Side-chain swaps in an antibody Fv modelled against Azotobacter Cas2

The target, CRISPR-associated endonuclease Cas2 from Azotobacter: MTPATYLLCYDIRDPRRLNRVFRACCKVAVPYQYSVFVLTATRDELDALVRHIARLIDENEDDVRVYRLHAPQSIQRLGEAVLPHEIVALR

The starting Fv: VH: QVQLQQSGGGLVQPGGSMKIFCAASGFTNNLKEMDWVRQSPEKGLEWVAEIIKFKSLQETYYAESVKGRFTITRDDSKSRMSLQMNSLRAEDTGIYYCSGFDDGVFYWGQGTTVTVSS VL: DIQLTQTPLSLPVSLGDQASISCRSSQSVIDLEDDNELHWYLQKPGQSPKLLIYKVSKRFSGVPDRFSGSGSGTDFTLKISSVEAEDLGVYFCSQSLYRPTFGGGTKLEIK

Predicted starting complex, target first:
């Protein structure tokens, strides 16, 4: 019910799987940097995304991790990197 | 090719406990998504529990009717899933199927009957 | 949870008839890749459900082409162009967008 902030990170070997995961994440989350997304979601919305990603990836080649950010203001940003849909998570 | 072999089940009294098992074979990878679904004449097919497991990621989900009483567990070293059922009630009676998702398709075990009766 | 409503609950037919079964979902079953996660199963007596059609219209391996599926979003239909004896049983729709849910079933039986 109550939305929370999550950091979703992945390392995907196959370019086609990588693109599919990226496009799916873009529908519900904002890219923070390459292969890293920030998601503000209810638990059910997170579970739906995780289920979808789990169905796409190869257990032997790929890795996906999700972290809940209890204190988003602790995120530090260095440099002037430009991300497609940049979020200032510390706001 | 792909097989889910179930074991366990049987008769148990209300308030009792039982554990049922599902063993997977023929999959090229460990199944990342596995479920328990039960069937009864009164309610038809009813989802019970799910485990999604991939390396360090593990999430479990339960139907409200079983939450707190049932526990789904997976042993990756044996490609095996179990459902521990505690505080059983008459309405838990049914045929329990395990299922696994692989490449767009749910595969189903043969079913195991759980009967909760005095 | 996504509720699936099947109609009819019972469908008596003669062999060779066309049969049509409806499934309606309480909300869209379209996933993050724009696929409809709606599937059809046949359960024969004493057996587990067997997949017929996945993602609305894709026939599973070994399923005859007399089975076809259509629909999008919330309204879905399974059709059997000419019913054979081996087609008798209970048909279920199911969604896999979220935790799986199932329709109440449609029994296809001889008149």
């Amino acid at each position: 019910m109550t939305p929370a902030t999550y950091l979703l990170c992945y390392d995907i070997r196959d370019p086609r799987r990588l693109n599919r995961v990226f496009r799916a994440c873009c529908k519900v989350a904002v890219p923070y940097q390459y292969s890293v997304f920030v998601l503000t979601a209810t638990r059910d919305e997170l579970d739906a995304l995780v289920r979808h990603i789990a169905r796409l990836i190869d257990e032997n080649e790929d890795d996906v991790r999700v972290y809940r950010l209890h204190a988003p203001q602790s995120i530090q940003r260095l440099g002037e990197a430009v991300l497609p849909h940049e979020i200032v998570a510390l706001r | 090719q792909v097989q889910l072999q179930q074991s366990g089940g049987g008769l148990v009294q209300p308030g009792g406990s039982m554990k049922i098992f599902c063993a997977a074979s023929g999959f090229t990878n460990n199944l990342k998504e596995m479920d328990w679904v039960r069937q009864s004449p009164e309610k038809g097919l009813e989802w019970v529990a799910e485990i999604i497991k991939f390396k360090s990621l593990q999430e479990t989900y339960y139907a409200e009717s079983v939450k707190g009483r049932f526990t789904i567990t997976r042993d990756d070293s044996k490609s095996r899933m179990s459902l521990q059922m505690n505080s059983l009630r008459a309405e838990d009676t049914g045929i329990y199927y395990c299922s696994g998702f692989d490449d767009g398709v749910f595969y189903w075990g043969q079913g195991t009957t759980v009967t909760v009766s005095s | 949870d996504i509720q699936l409503t099947q109609t009819p609950l019972s469908l008596p037919v003669s062999l060779g008839d066309q049969a049509s079964i409806s499934c309606r979902s309480s909300q869209s079953v379209i996933d993050l890749e724009d696929d409809n996660e709606l599937h059809w199963y046949l359960q024969k007596p004493g057996q587990s459900p067997k997949l017929l059609i996945y993602k609305v219209s894709k026939r599973f391996s070994g399923v005859p082409d007399r089975f076809s599926g259509s629909g999008s979003g919330t309204d879905f239909t399974l059709k059997i162009s000419s019913v054979e004896a081996e087609d008798l049983g209970v048909y279920f729709c199911s969604q896999s967008l979220y935790r799986p849910t199932f329709g109440g079933g449609t029994k296809l039986e001889i008149k």

The site centres on a target helix that presents Arg43, Asp47, Arg51, His52 and Arg55 and leads into a loop containing Ile57 and Glu59. A neighbouring helix adds Arg20 and Lys27. Acidic side chains of the Fv pair with many of the basic residues, with VH also covering the loop and VL reaching the neighbouring helix. All structures and binding changes here are computed, and none has been checked by measurement.

Fv residues are marked VH or VL and numbered sequentially along each chain; unmarked residues belong to the target. Each round is compared with the reference, the best design up to that point, beginning with the starting Fv.

Round 1. VH N30S shortens a CDR-H1 residue that rests against Glu59 and hydrogen-bonds to it through its own backbone. The variant ranks about level with the reference and is not kept. VH Ser30 only grazes Glu59, while VL Tyr98 picks up contact with Asp44. The original contact appears to contribute little, or its loss is offset.

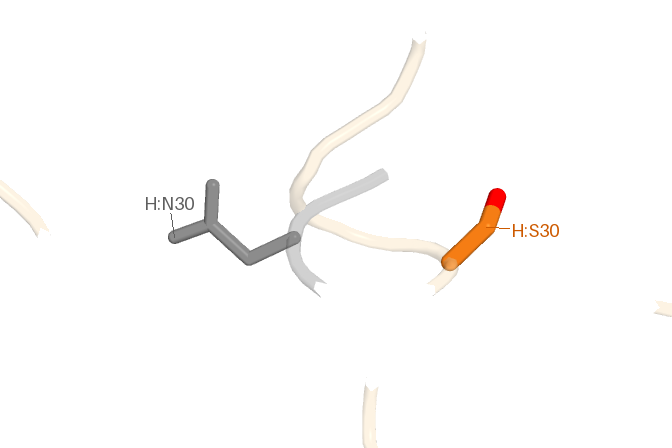
VH N30S, with the old binder overlaid on the new pose, old side chain gray and new orange; target residues, blue in the close-ups, are too distant to appear here. Here and below, any dashes link polar atoms that lie close in one sampled model; the description keeps to bonds found in a majority of the models.

Round 2. VL S96W enlarges a CDR-L3 residue whose backbone hydrogen-bonds to Arg55. The prediction is essentially unchanged, and the reference stays. VL Trp96 keeps the bond, as expected of an interaction that does not use the side chain. VH Phe106 now touches Arg55, but the indole itself finds no new partner, which probably explains the lack of gain.

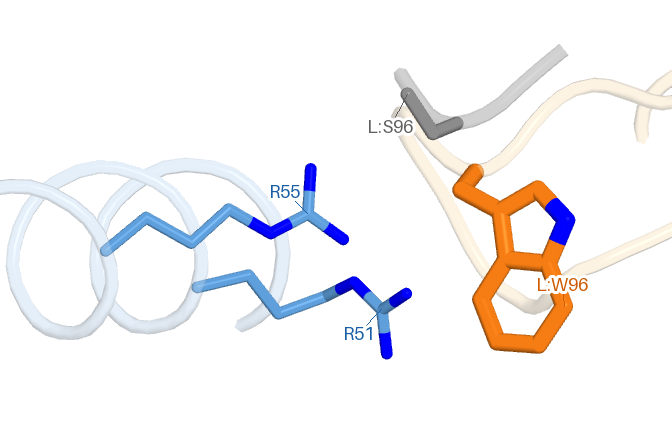
VL S96W beside Arg51 and Arg55.

Round 3. VH N30R is paired with VL P100K. VH Asn30 contacts Glu59, whereas VL Pro100 has no persistent partner. The pair ranks better and becomes the reference. VH Arg30 retains the backbone bond to Glu59 without forming a salt bridge, and VL Lys100 sits near the like-charged Arg55, so neither offers an obvious advantage. The benefit may lie in CDR-H2, where VH Phe54 reaches Val50 and the backbones of VH Lys55 and VH Ser56 bond to Asp63. These gains replace the VH Lys55 bond to Asp62, and VH Glu33 loses its salt bridge to Arg51. Neither swap can be credited alone.

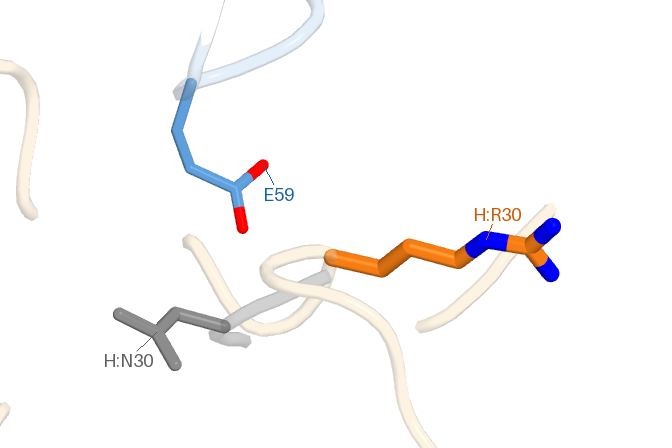
VH N30R next to Glu59, with the old binder overlaid on the new pose.

Round 4. VH F54M replaces a CDR-H2 ring that lies against Val50, Ala54, Ile57 and Val64. This variant is predicted to bind more tightly and is carried forward. VH Met54 still covers Ala54, Ile57 and Val64, although the Val50 contact and the VH Lys55 backbone bond to Asp63 disappear. A flexible nonpolar chain plausibly fits this aliphatic patch more comfortably than a rigid ring.

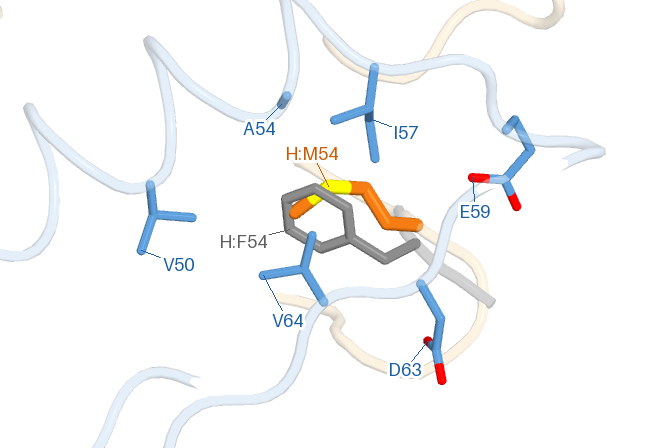
VH F54M among Val50, Ala54, Ile57 and Val64.

Round 5. VH S56T/F106Q alters a serine that bonds to Asp63 and touches Arg65, and a CDR-H3 phenylalanine that only brushes Arg55. The design comes out behind in the prediction and is dropped. VH Thr56 preserves the serine's contacts, while VH Gln106 has no lasting partner. VH Lys32 trades packing on Ile57 for a bond to the Ala54 backbone, and VH Tyr61 loses its bond to Asp47. Either the added branch or the missing ring could cause these small disturbances.

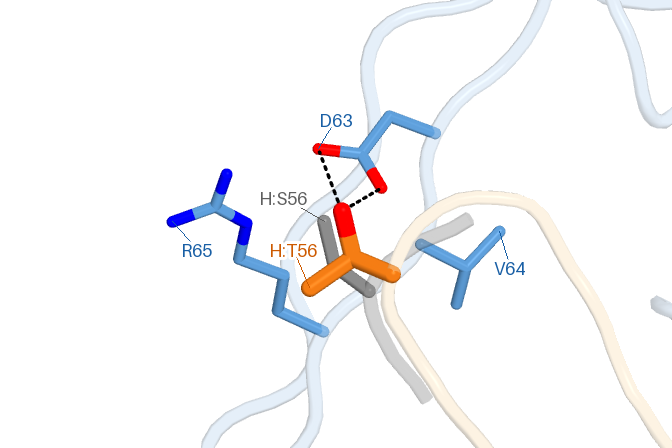
VH S56T beside Asp63, Val64 and Arg65.

Round 6. VH F106K is combined with VL E33R. VH Phe106 is marginal at the interface, but VL Glu33 forms a salt bridge with Arg20, bonds to His52 and packs against His52 and Leu56. The result ranks far worse, so the reference stands. VL Arg33 keeps only the packing, VH Lys106 makes no steady contact, and VL Asp34 loses its salt bridge to Lys27. Added positive charge facing a basic surface is a likely cause, though removing the VH ring may also matter.

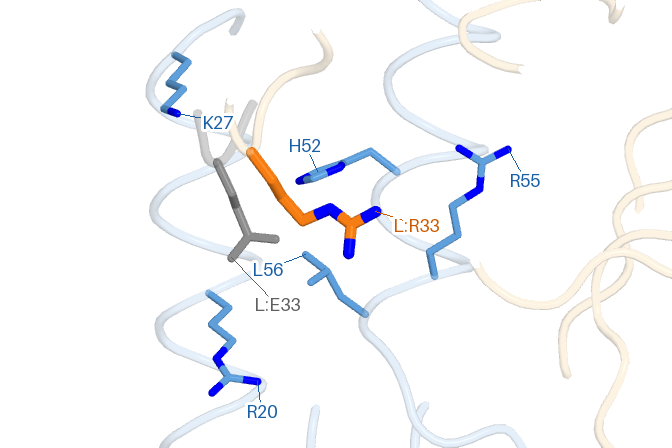
VL E33R amid Arg20, Lys27, His52, Arg55 and Leu56.

Round 7. VH N29L accompanies VL D31E. VH Asn29 skims Ile57, Asp58 and Glu59, and VL Asp31 lies against His52. Predicted binding is much weaker, and both swaps are discarded. VH Leu29 has no stable contact, while VL Glu31 actually gains a hydrogen bond to His52. The contacts do not explain so large a loss.

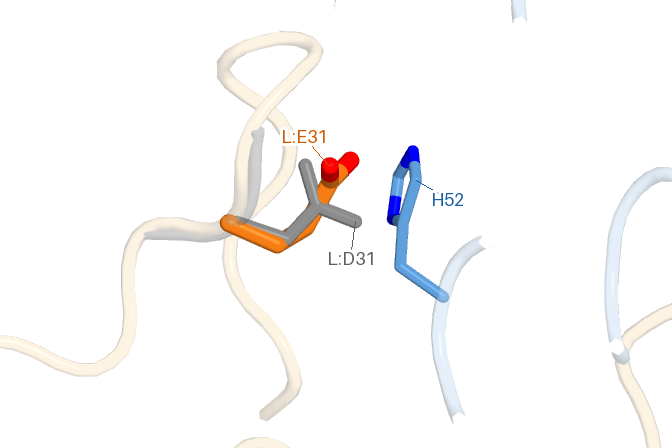
VL D31E next to His52.

Round 8. The swaps are VH K32N/L57I/D102Y. VH Lys32 touches Ala54, Ile57 and Glu59 and bonds to the Ile57 backbone, VH Leu57 rests on Val50 and Val66, and VH Asp102 has no regular partner. The combination comes out ahead in the prediction and becomes the reference. VH Asn32 bonds to the backbones of both Ala54 and Ile57, VH Ile57 covers Val50 and Val64, and VH Tyr102 makes no steady contact. VH Arg74 gains a salt bridge to Glu59, while VL Leu32 leaves Lys27. A short amide seems well suited to the exposed backbone where the helix ends, but its share of the gain is not isolated.

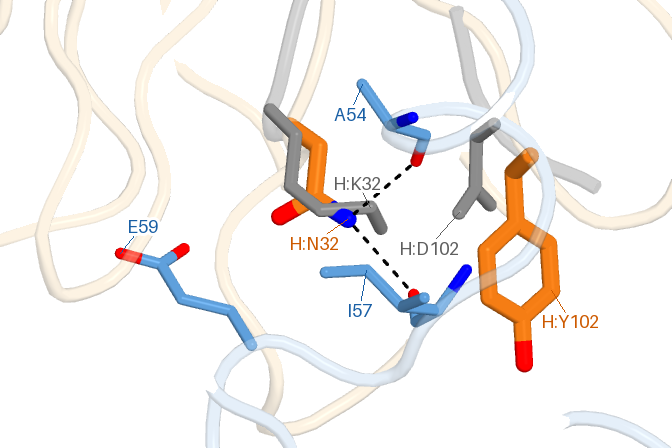
VH K32N and VH D102Y, shown with Ala54, Ile57 and Glu59.

Round 9. VL R99P changes a CDR-L3 arginine that paired with Asp44 in the starting Fv but has no steady contact in the reference. The swap ranks better and is retained. VL Pro99 has no steady contact either. Elsewhere, VH Thr28 bonds to Glu59, VH Arg30 bonds to its backbone and VH Asn32 packs against it, while the VH Arg74 salt bridge and the packing of VH Glu33 and VH Ile52 on Arg51 are lost. The effect is presumably indirect, perhaps through a stiffer loop or less positive charge near a basic site.

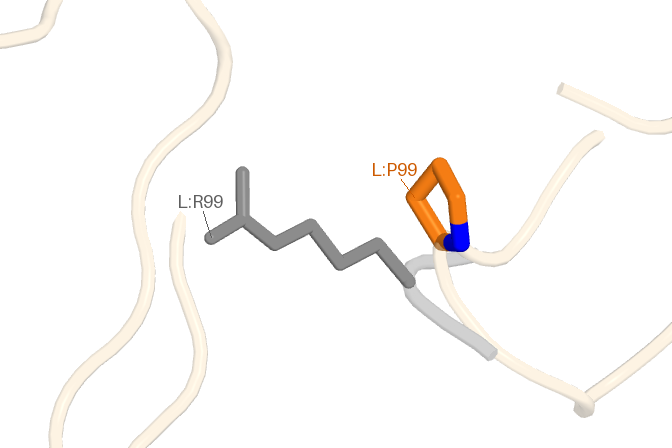
VL R99P, with no target residue near enough to be drawn.

Round 10. VH N32Y replaces the amide that bonds to the Ala54 and Ile57 backbones and touches Glu59. The variant falls far behind in the prediction and is set aside. VH Tyr32 lies along Ile57, Asp58 and Glu59, bonding to the Glu59 backbone instead. VH Arg30 switches to a salt bridge with Glu59, VH Thr28 loses its bond there, and VH Lys55 lets go of the Asn60 backbone. The ring probably cannot reproduce the amide's fit and crowds the surrounding hydrogen bonds.

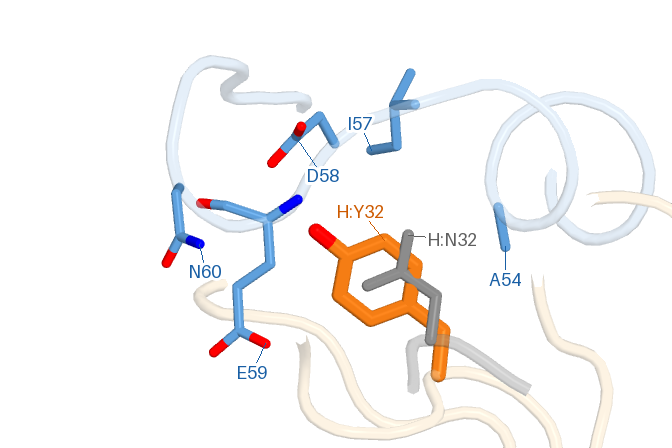
VH N32Y with Ala54 and the loop from Ile57 to Asn60.

Round 11. VH E33D removes one methylene from the glutamate that packs against Arg55 and forms a salt bridge with it. The Fv is predicted to bind far more weakly, and the glutamate stays. VH Asp33 pairs with Arg51 instead, in a different binding pose. Because the charge is unchanged, reach appears to be what matters here.

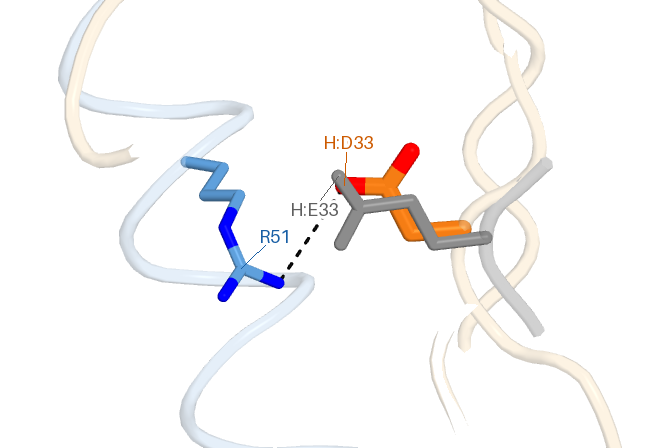
VH E33D near Arg51, with the old binder overlaid on the new pose.

Round 12. VH F101Y adds a hydroxyl to the CDR-H3 ring that lies against Arg55. The ranking scarcely moves, leaving the reference in place. VH Tyr101 makes the same contact and gains no hydrogen bond, suggesting that the ring supplies the useful interaction.

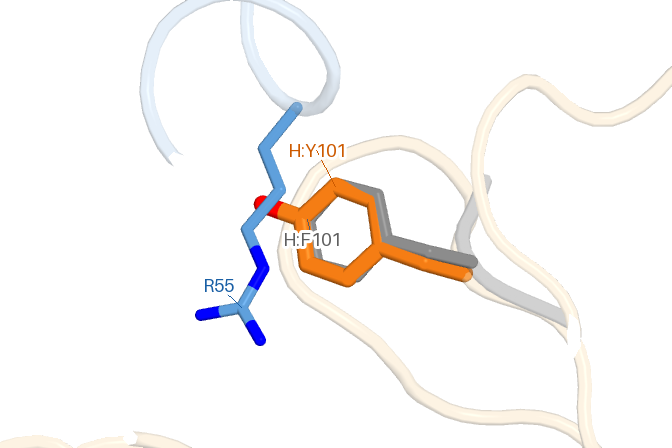
VH F101Y against Arg55.

Round 13. VL E33Y exchanges the glutamate that engages Arg20, His52 and Leu56 for an aromatic residue. It ranks about the same and is not adopted. VL Tyr33 gives up the salt bridge and hydrogen bond but packs against Ala24, Val28, Leu49 and His52, while VL Asp31 loses contact with His52 and VL Leu32 with Leu49. Nonpolar packing apparently compensates, so the salt bridge is replaceable.

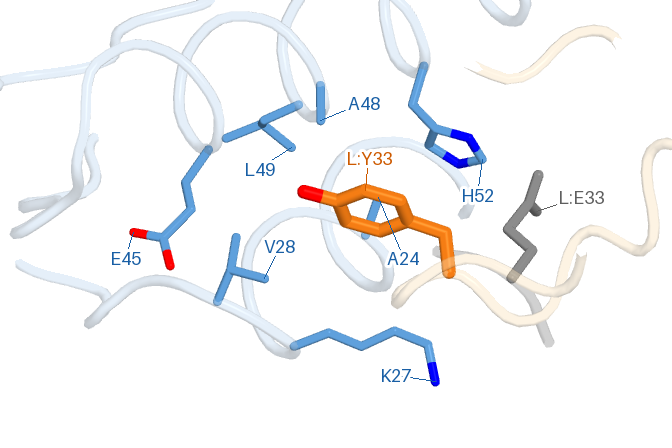
VL E33Y among Ala24, Val28, Leu49 and His52.

Round 14. VH K55Y/S56Y is combined with VL E33Q. VH Lys55 bonds to the Asn60 backbone and touches Asp63, VH Ser56 bonds to Asp63 and Arg65, and VL Glu33 holds Arg20 and His52. This design ranks much worse and is not kept. The pose shifts: VH Tyr55 merely grazes Glu59, VH Tyr56 bonds to Arg65 but only packs on Asp63, and CDR-H1 loses much of its hold on Glu59. VL Gln33 bonds to His52 and the Arg20 backbone, without the salt bridge or the tyrosine's broad packing. Bulk in CDR-H2 may drive the shift, but the causes cannot be separated.

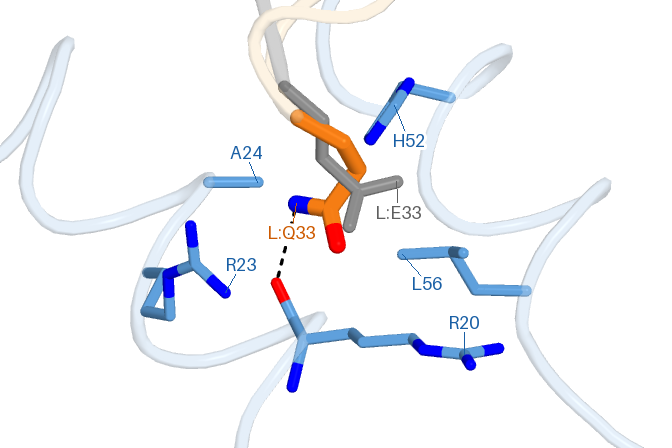
VL E33Q near Arg20, His52 and Leu56.

Round 15. VH I52M is paired with VL L32Y. VH Ile52 lightly touches Arg51 and Ala54, while VL Leu32 nestles against Ala24, Leu49 and His52. Predicted binding weakens sharply, and the reference is unchanged. The Fv adopts another pose, with VH Met52 on Ala48 and His52, and VL Tyr32 bonding to Arg43 and Asp47 and packing on Leu46, Val50 and Val66. The tyrosine may be too large for the leucine's niche, although the methionine could also contribute.

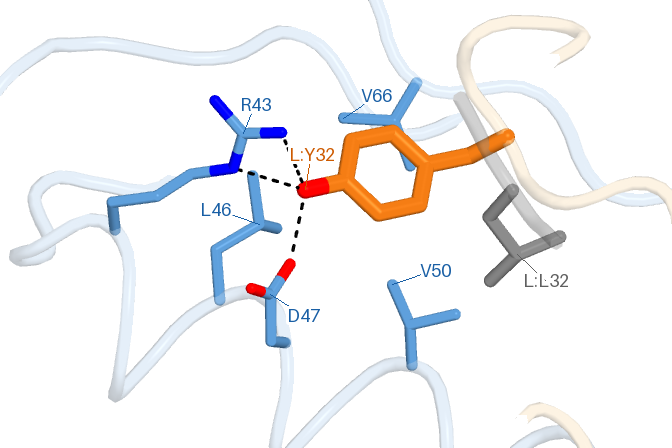
VL L32Y with Arg43, Leu46, Asp47, Val50 and Val66, the old binder overlaid on the new pose.

The best design overall comes from round 9 and carries VH N30R/K32N/F54M/L57I/D102Y and VL R99P/P100K. It ranks far better than the starting Fv, and its interface is predicted with confidence.

The final Fv: VH: QVQLQQSGGGLVQPGGSMKIFCAASGFTNRLNEMDWVRQSPEKGLEWVAEIIKMKSIQETYYAESVKGRFTITRDDSKSRMSLQMNSLRAEDTGIYYCSGFYDGVFYWGQGTTVTVSS VL: DIQLTQTPLSLPVSLGDQASISCRSSQSVIDLEDDNELHWYLQKPGQSPKLLIYKVSKRFSGVPDRFSGSGSGTDFTLKISSVEAEDLGVYFCSQSLYPKTFGGGTKLEIK

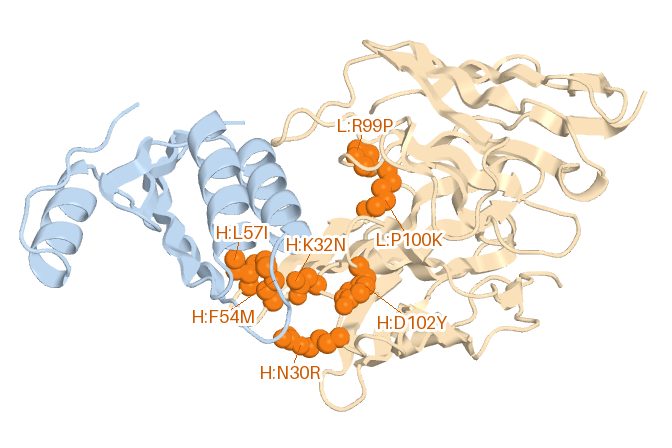
The final complex, with the target pale blue, the binder pale orange and side chains that differ from the start as orange spheres.

For this target, the predictions favor acidic partners for the basic side chains: VH Glu33 and VL Glu37 for Arg55, VH Glu50 for Arg51, VH Glu59 for Arg43 and VL Asp34 for Lys27. Of these, only VH position 33 is tested, and it needs the length of glutamate. Arg55 also accepts either aromatic ring tried at VH position 101, while VL position 33 can use glutamate against Arg20 or tyrosine against the nearby nonpolar surface.

The preferred models place aliphatic residues, VH Met54 and VH Ile57, on the patch formed by Val50, Ala54, Ile57 and Val64, and VL Leu32 between the helices. Compact polar residues, VH Asn32 and VH Ser56, serve the exposed backbone and the Asp63 strand. Proline is favored over arginine at VL position 99, even without direct contact. The clearest swaps to avoid are tyrosine at VH position 32 and aspartate at VH position 33. Evidence from combined swaps also cautions against positive charge at VL position 33, loss of VH Phe106, the pairing of VH N29L with VL D31E, and large rings at VH positions 55 and 56 or VL position 32.